Interviewer: The target is a PPOX class F420-dependent oxidoreductase from Chloroflexota.

Target sequence: MSEFDVLNNHRFISLKTYRKNGNAVATPVWFVREDDKLYIMTLPDSGKAKRIRNNNQVEIAPCDGRGNLLGVDYLPAQVRILPEGEESKHADQLFLRRYGWQKRLFGLYHMLTRKKLIYLEITPRQS

Starting minibinder: SEEERKKELEREIEILLAVIRGALEAAKKSGKLTEKFIDEIKEFYYETKNLFEDKYGKVPDSAEEDFLKIIKEFQ

Here is the predicted structure of the unmutated complex.
């Protein structure tokens, strides 16, 4: 039994990250799960990436694409930004397997807008 | 600047909607335009929109209105 089992059969999580002043920002994101790890995609200069570089302590909960919570309390987690290389390639392959053509279209869109994606690894933490 | 961010956001929304329309048209021509495909397009829209909002700030309501008009054309 993993704390992340409540995320099974969901496509989005609400990822709550924190500003320096302690205020939270919740953003809905696609995710994939492998064992006790989750992976998400973002832009290197996104708000969540900036907040995570300052404070990698986060909370997550399943949500819909609009960010509406689905009756599950937030779970404490922590985030690591994956370097380019094997770990990012692994996360990319997990997304291709889970999302198929949606991930390919997402990749095409970001190529056309000349944006590079980075991957984040989310793991459980003790609160 | 705020004006540069707003201009970039508007351009990225235009590209997003064009990509979505292209995908829907291709699915229609190939006979693959199903309810499941439309739901997956909606997921793609929200994932991309959520990323924009995290970088650029709130996406205008008109963008979602335009998106829903496109979806309606194919339903």
């Amino acid at each position: 039994m993993s704390e992340f089992d409540v995320l099974n059969n969901h496509r989005f999580i609400s990822l709550k990250t924190y500003r320096k002043n302690g205020n939270a920002v919740a953003t809905p994101v696609w995710f994939v799960r492998e064992d006790d790890k989750l992976y998400i995609m973002t832009l290197p200069d996104s708000g969540k990436a900036k907040r995570i570089r300052n404070n990698n302590q986060v909370e997550i909960a399943p949500c819909d694409g609009r960010g509406n919570l689905l009756g599950v309390d937030y779970l404490p987690a922590q985030v690591r930004i994956l370097p380019e290389g094997e770990e990012s390639k692994h996360a990319d392959q997990l997304f291709l397997r889970r999302y198929g053509w949606q991930k390919r279209l997402f990749g095409l869109y970001h190529m056309l807008t000349r944006k590079k994606l980075i991957y984040l690894e989310i793991t459980p933490r003790q609160s | 600047s705020e004006e540069e961010r707003k201009k970039e956001l508007e351009r990225e929304i235009e590209i997003l909607l064009a990509v979505i329309r292209g995908a829907l048209e291709a699915a229609k021509k190939s006979g693959k335009l199903t309810e499941k495909f439309i739901d997956e397009i909606k997921e793609f829209y929200y994932e991309t929109k959520n990323l924009f909002e995290d970088k650029y700030g709130k996406v205008p309501d008109s963008a979602e209105e335009d998106f829903l008009k496109i979806i309606k054309e194919f339903q």

All structures here are computed rather than measured, as is every verdict on whether a mutation helps, harms or preserves binding.

The first mutant changes the binder's E to D at position 8, E to A at 43, K to M at 55 and E to G at 64. How does it fare?

Designer: It is predicted to diminish binding. Binder positions 8, 43, 55 and 64 lose their salt bridges to the target's K115, R11, D45 and R66, respectively. M55 rests against target L43 and S46 instead. The lost charge pairs may cost something together, but none can be blamed individually. We keep the starting design.

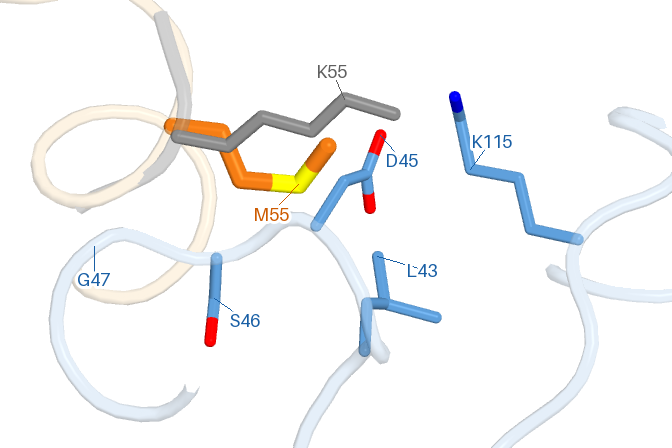
K to M at position 55 near target L43, D45 and S46, with the old side chain gray, the new one orange and target residues blue. Only one of the repeated predictions is pictured each time, with dashes for its possible hydrogen bonds; the text goes by what most predictions agree on, which may be fewer bonds.

Interviewer: What about L to H at position 51, in the second helix?

Designer: Predicted affinity is much lower, so it is dropped. L51 lies against target T42 and L43. Histidine keeps T42, trades L43 for F106 and hydrogen-bonds to K48, while binder L16 loses touch with target Y109. The binder may sit less well in this background, though the contacts hardly explain so large a loss.

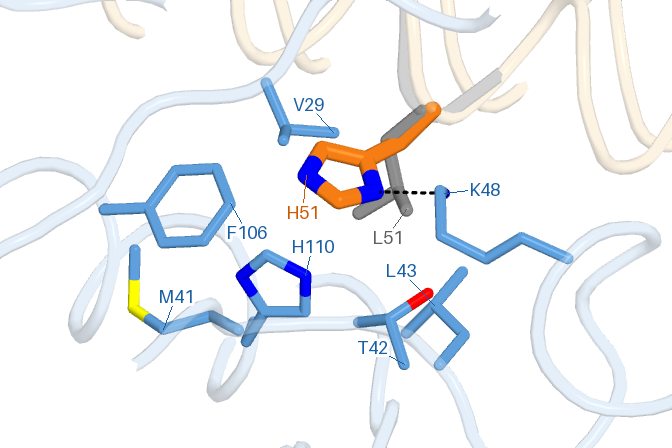
L to H at position 51, with target T42, L43, K48 and F106.

Interviewer: Suppose we combine F to I at position 37, F to Q at 44, L to F at 51 and D to N at 54?

Designer: That is strongly disfavored by the calculation, which finds no reliable binding arrangement. In the starting design, which stays, F44 nestles against target W30, L105 and F106, and D54 pairs with target K48 and R51. Removing that ring and that charge could both hurt, but the mutations cannot be separated.

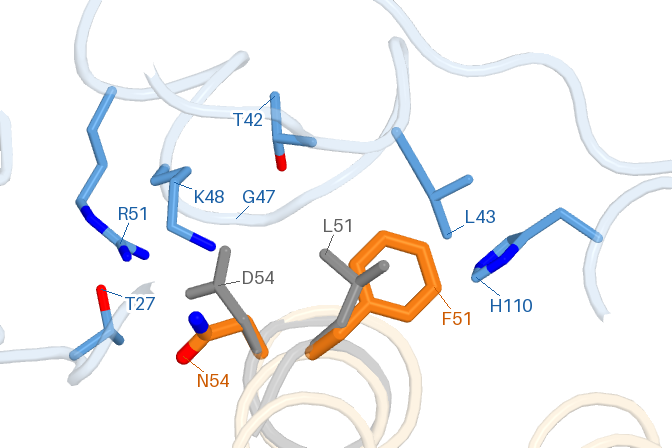
D to N at position 54 and L to F at 51, overlaid on the earlier pose near target T42, L43, K48 and R51.

Interviewer: And E to L at position 12, I to T at 15, F to Y at 37 and E to D at 64?

Designer: The set is predicted to be very damaging and is discarded. Again no convincing complex emerges. E12 and I15 normally hold the first helix against target Y109 and T113, with E12 also pairing with K115. Disturbing that patch is one possible cause.

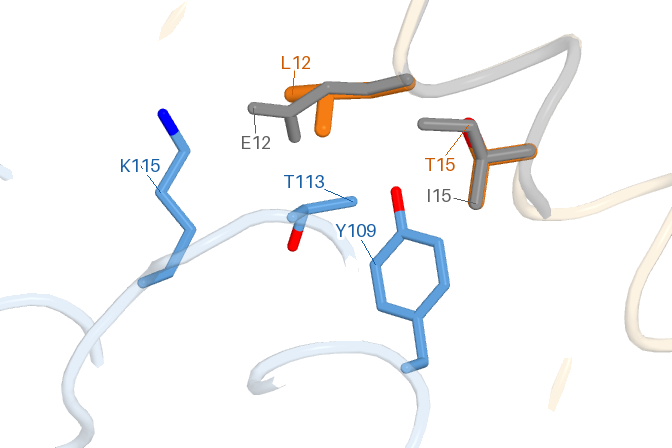
E to L at position 12 and I to T at 15, overlaid on the earlier pose beside target Y109, T113 and K115.

Interviewer: What happens with E to D at position 43, L to Y at 51, F to Y at 52 and E to Q at 64?

Designer: Predicted affinity falls sharply, and the starting design stands. The tyrosines add hydrogen bonds, Y51 to the target's M41 backbone and Y52 to its Y109. However, position 43 loses its bond to target Q102, position 64 releases R66, and binder F44 leaves target W30. The bulkier residues may displace the helix.

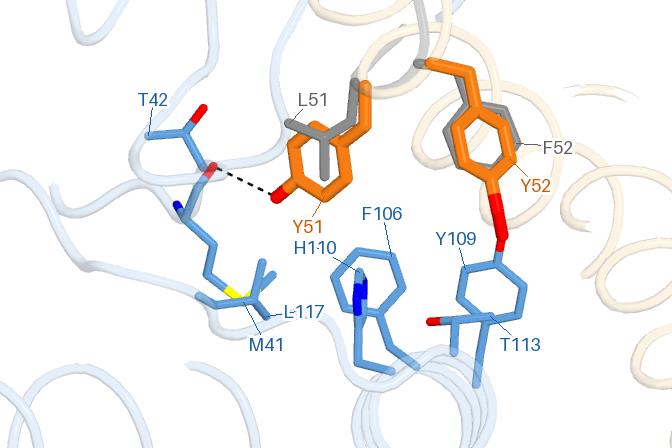
L to Y at position 51 and F to Y at 52, with target M41, T42, F106 and Y109.

Interviewer: How about E to Q at position 12 with F to W at 37?

Designer: The pair is predicted to be tolerated, without a gain, so it is not kept. Q12 gives up the salt bridge to target K115 but adds a hydrogen bond to Y109. W37 leans on target W101 as phenylalanine does, suggesting either ring can serve.

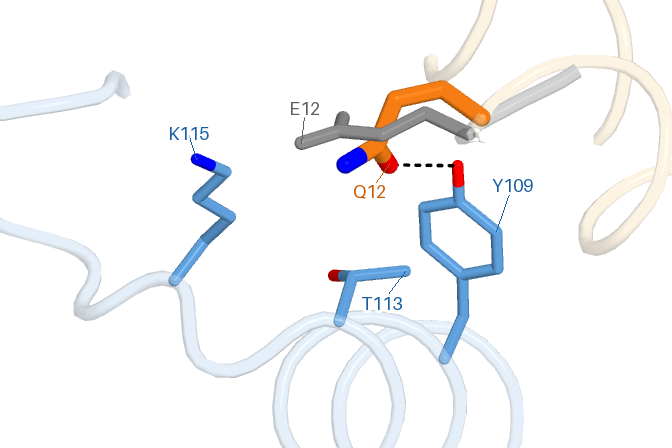
E to Q at position 12, with target Y109, T113 and K115.

Interviewer: Next is V to L at position 19, E to R at 40, E to N at 47 and K to Y at 55.

Designer: This mutant is predicted to boost binding and becomes the best design so far. V19 reaches only target L105, whereas the longer leucine also covers L108, Y109 and L112. N47 preserves the hydrogen bond to the target's W30 backbone and trades F106 for F12. Y55 replaces a salt bridge with packing along target L43, D45 and S46. R40 stays on target W101 and Q102, though near the like-charged R11. Better nonpolar coverage plausibly helps, but the credit belongs to the set.

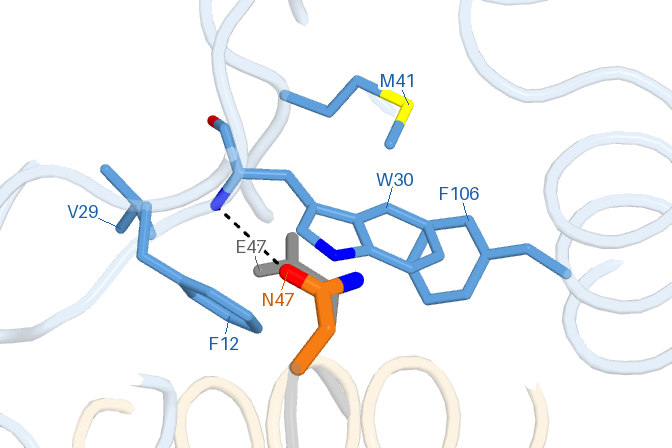
E to N at position 47, with target F12, W30 and F106.

Interviewer: From there, what do N to D at position 47 and N to E at 50 do?

Designer: They are predicted to diminish binding greatly, leaving no dependable pose, so both asparagines stay. N47 and N50 hydrogen-bond to the target backbone at W30 and G65. Carboxylates cannot donate hydrogen bonds as amides can, and are costly to bury. Still, the starting design has an acid at 47, so charge there alone is an incomplete explanation.

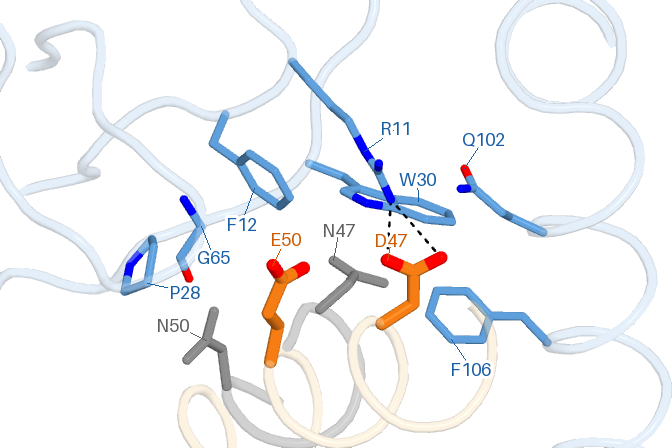
N to D at position 47 and N to E at 50, overlaid on the earlier pose near target P28, W30 and G65.

Interviewer: What about E to K at position 35?

Designer: Predicted affinity is essentially unchanged. Neither residue at this second-helix position steadily touches the target, which probably explains why reversing the charge matters little. E35 stays.

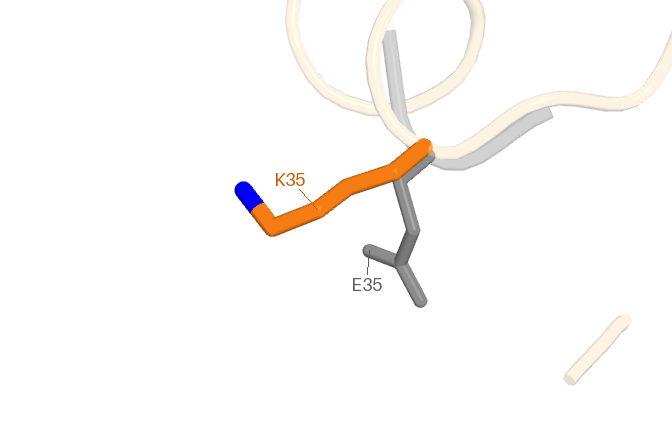
E to K at position 35, with no target residue close enough to draw.

Interviewer: And E to R at position 14, in the first helix?

Designer: It is predicted to be tolerated but brings no benefit, so E14 stays. Here too, neither side chain makes a lasting target contact.

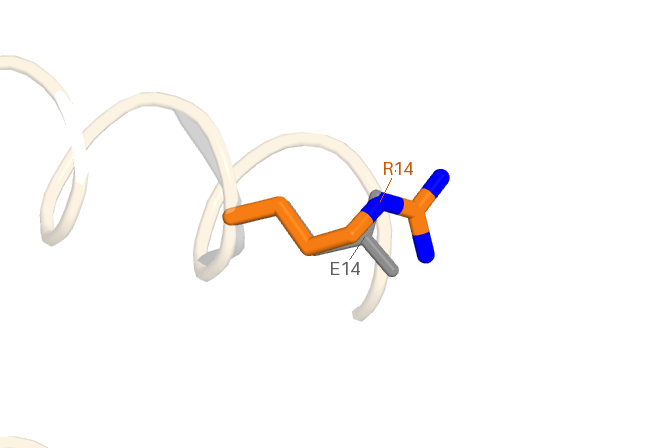
E to R at position 14, with no target residue near enough to show.

Interviewer: What does L to A at position 19 do?

Designer: The calculation disfavors it, and leucine stays. Alanine only grazes target L105, abandoning L108, Y109 and L112, and binder E12 loses its salt bridge to target K115. This single mutation suggests that the hydrophobic face of that target helix needs a side chain long enough to cover it.

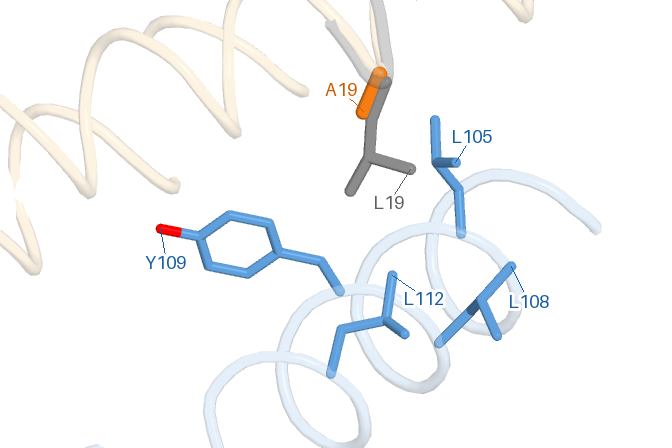
L to A at position 19, facing target L105, L108, Y109 and L112.

Interviewer: Now take T to N at position 34 together with L to H at 51.

Designer: The pair is predicted to be advantageous and is carried forward. Position 34, in a loop, has no stable target contact either way. L51 now lies on target T42 and F106, and histidine keeps both while adding V29. Binder N50 gains a hydrogen bond to the target's P28 backbone, though E12 loses one to Y109. Histidine's effect evidently depends on context, whether from N34 or the mutations adopted since its earlier test.

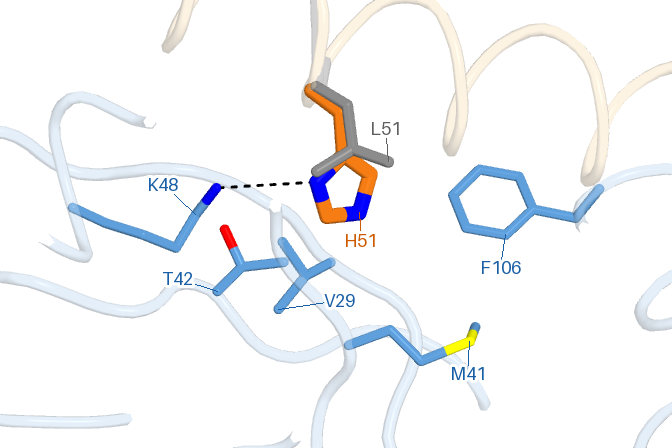
L to H at position 51, with target V29, T42 and F106.

Interviewer: How about I to T at position 15, L to I at 19, N to E at 47 and T to L at 48?

Designer: Predicted affinity is lower than for the best design so far, which stands. Positions 15, 19 and 48 keep their target partners, and E47 trades F12 for F106. Elsewhere, binder L16 and Y55 lose target Y109 and K115, respectively, and E12 loses its backbone bond to Y109 while gaining another there. The fit may be looser, but no single cause emerges.

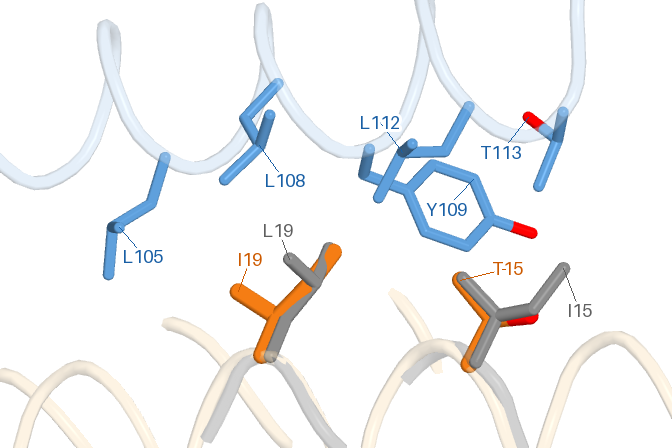
L to I at position 19 and I to T at 15, with target L105, Y109, L112 and T113.

Interviewer: And E to D at position 64 by itself?

Designer: It is predicted to be tolerated, with no gain, so E64 stays. The shorter acid on the third helix loses the salt bridge to target R66, and binder D54 slips off target T27. That salt bridge therefore seems dispensable.

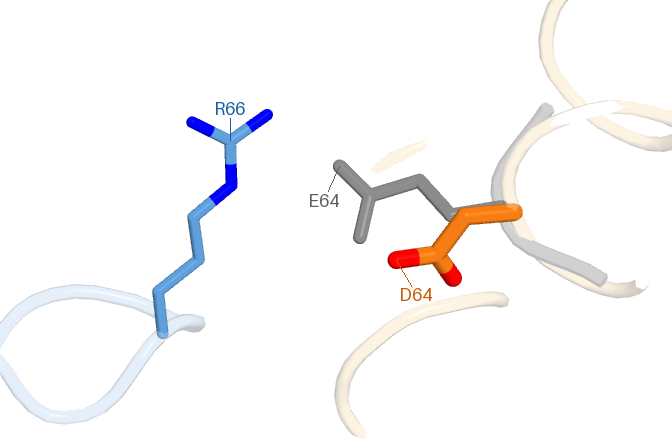
E to D at position 64, beside target R66.

Interviewer: What about E to F at position 12 with L to V at 19?

Designer: That is predicted to be damaging and is set aside. F12 on the binder keeps the backbone bond to target Y109 and touches K115, but cannot form a salt bridge. V19 reaches only target L105. That retreat echoes the alanine mutant, although either mutation could contribute.

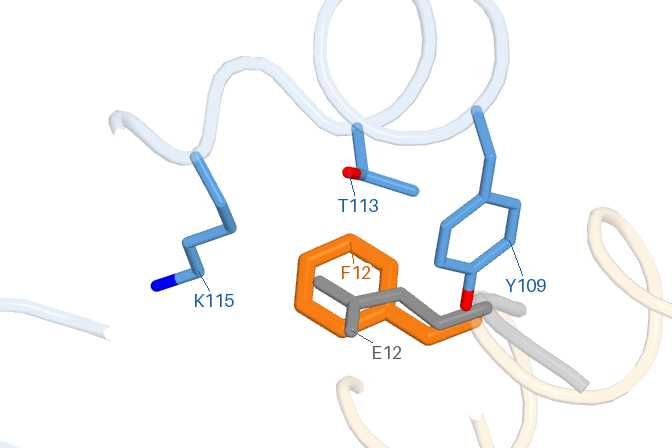
E to F at position 12, with target Y109, T113 and K115.

Interviewer: What does F to L at position 52 do?

Designer: It is favored by the calculation and is kept. Phenylalanine presses against target Y109, while leucine only brushes it. The contacts do not explain the gain, though a smaller side chain might relieve crowding.

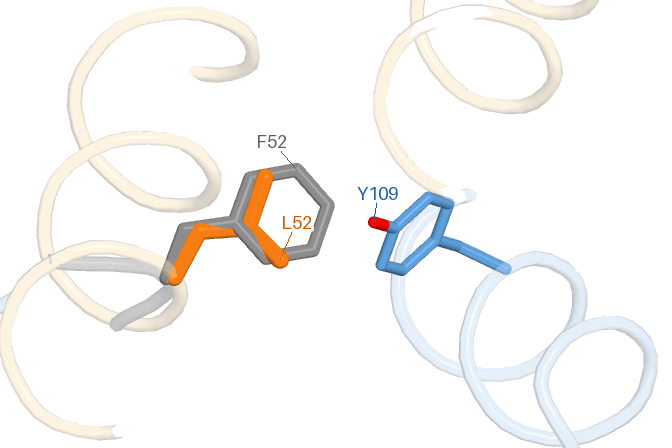
F to L at position 52, next to target Y109.

Interviewer: Which design is best overall?

Designer: That one, with much higher predicted affinity than the start and a confidently modelled interface. It carries L19, N34, R40, N47, H51, L52 and Y55.

Final sequence: SEEERKKELEREIEILLALIRGALEAAKKSGKLNEKFIDRIKEFYYNTKNHLEDYYGKVPDSAEEDFLKIIKEFQ

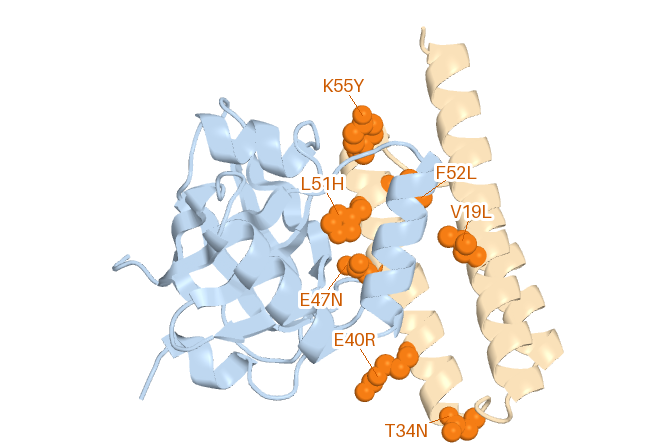
The final complex, with the target pale blue, the binder pale orange and side chains that differ from the start as orange spheres.

Interviewer: So what does this target want from a binder?

Designer: The predictions favor nonpolar coverage of the target helix running from W101 to T113. Binder I15, L16 and especially L19 supply it from the first helix, with an aromatic residue at 37, I41 and F44 from the second. Position 52 does better with leucine than phenylalanine.

Alongside that, the favored design has amides at 47 and 50 bonding to the target backbone, D54 pairing with target K48 and R51, and Y55 lying along the L43 to S46 loop. These were never tested singly, and H51 is favored only in the later context. Charge at 14 and 35 and the salt bridge from 64 seem to matter little.

The predictions argue against shortening L19, making 47 and 50 acidic together, or removing several salt bridges at once. Large aromatics at 51 appear only in strongly disfavored combinations, so they deserve caution too.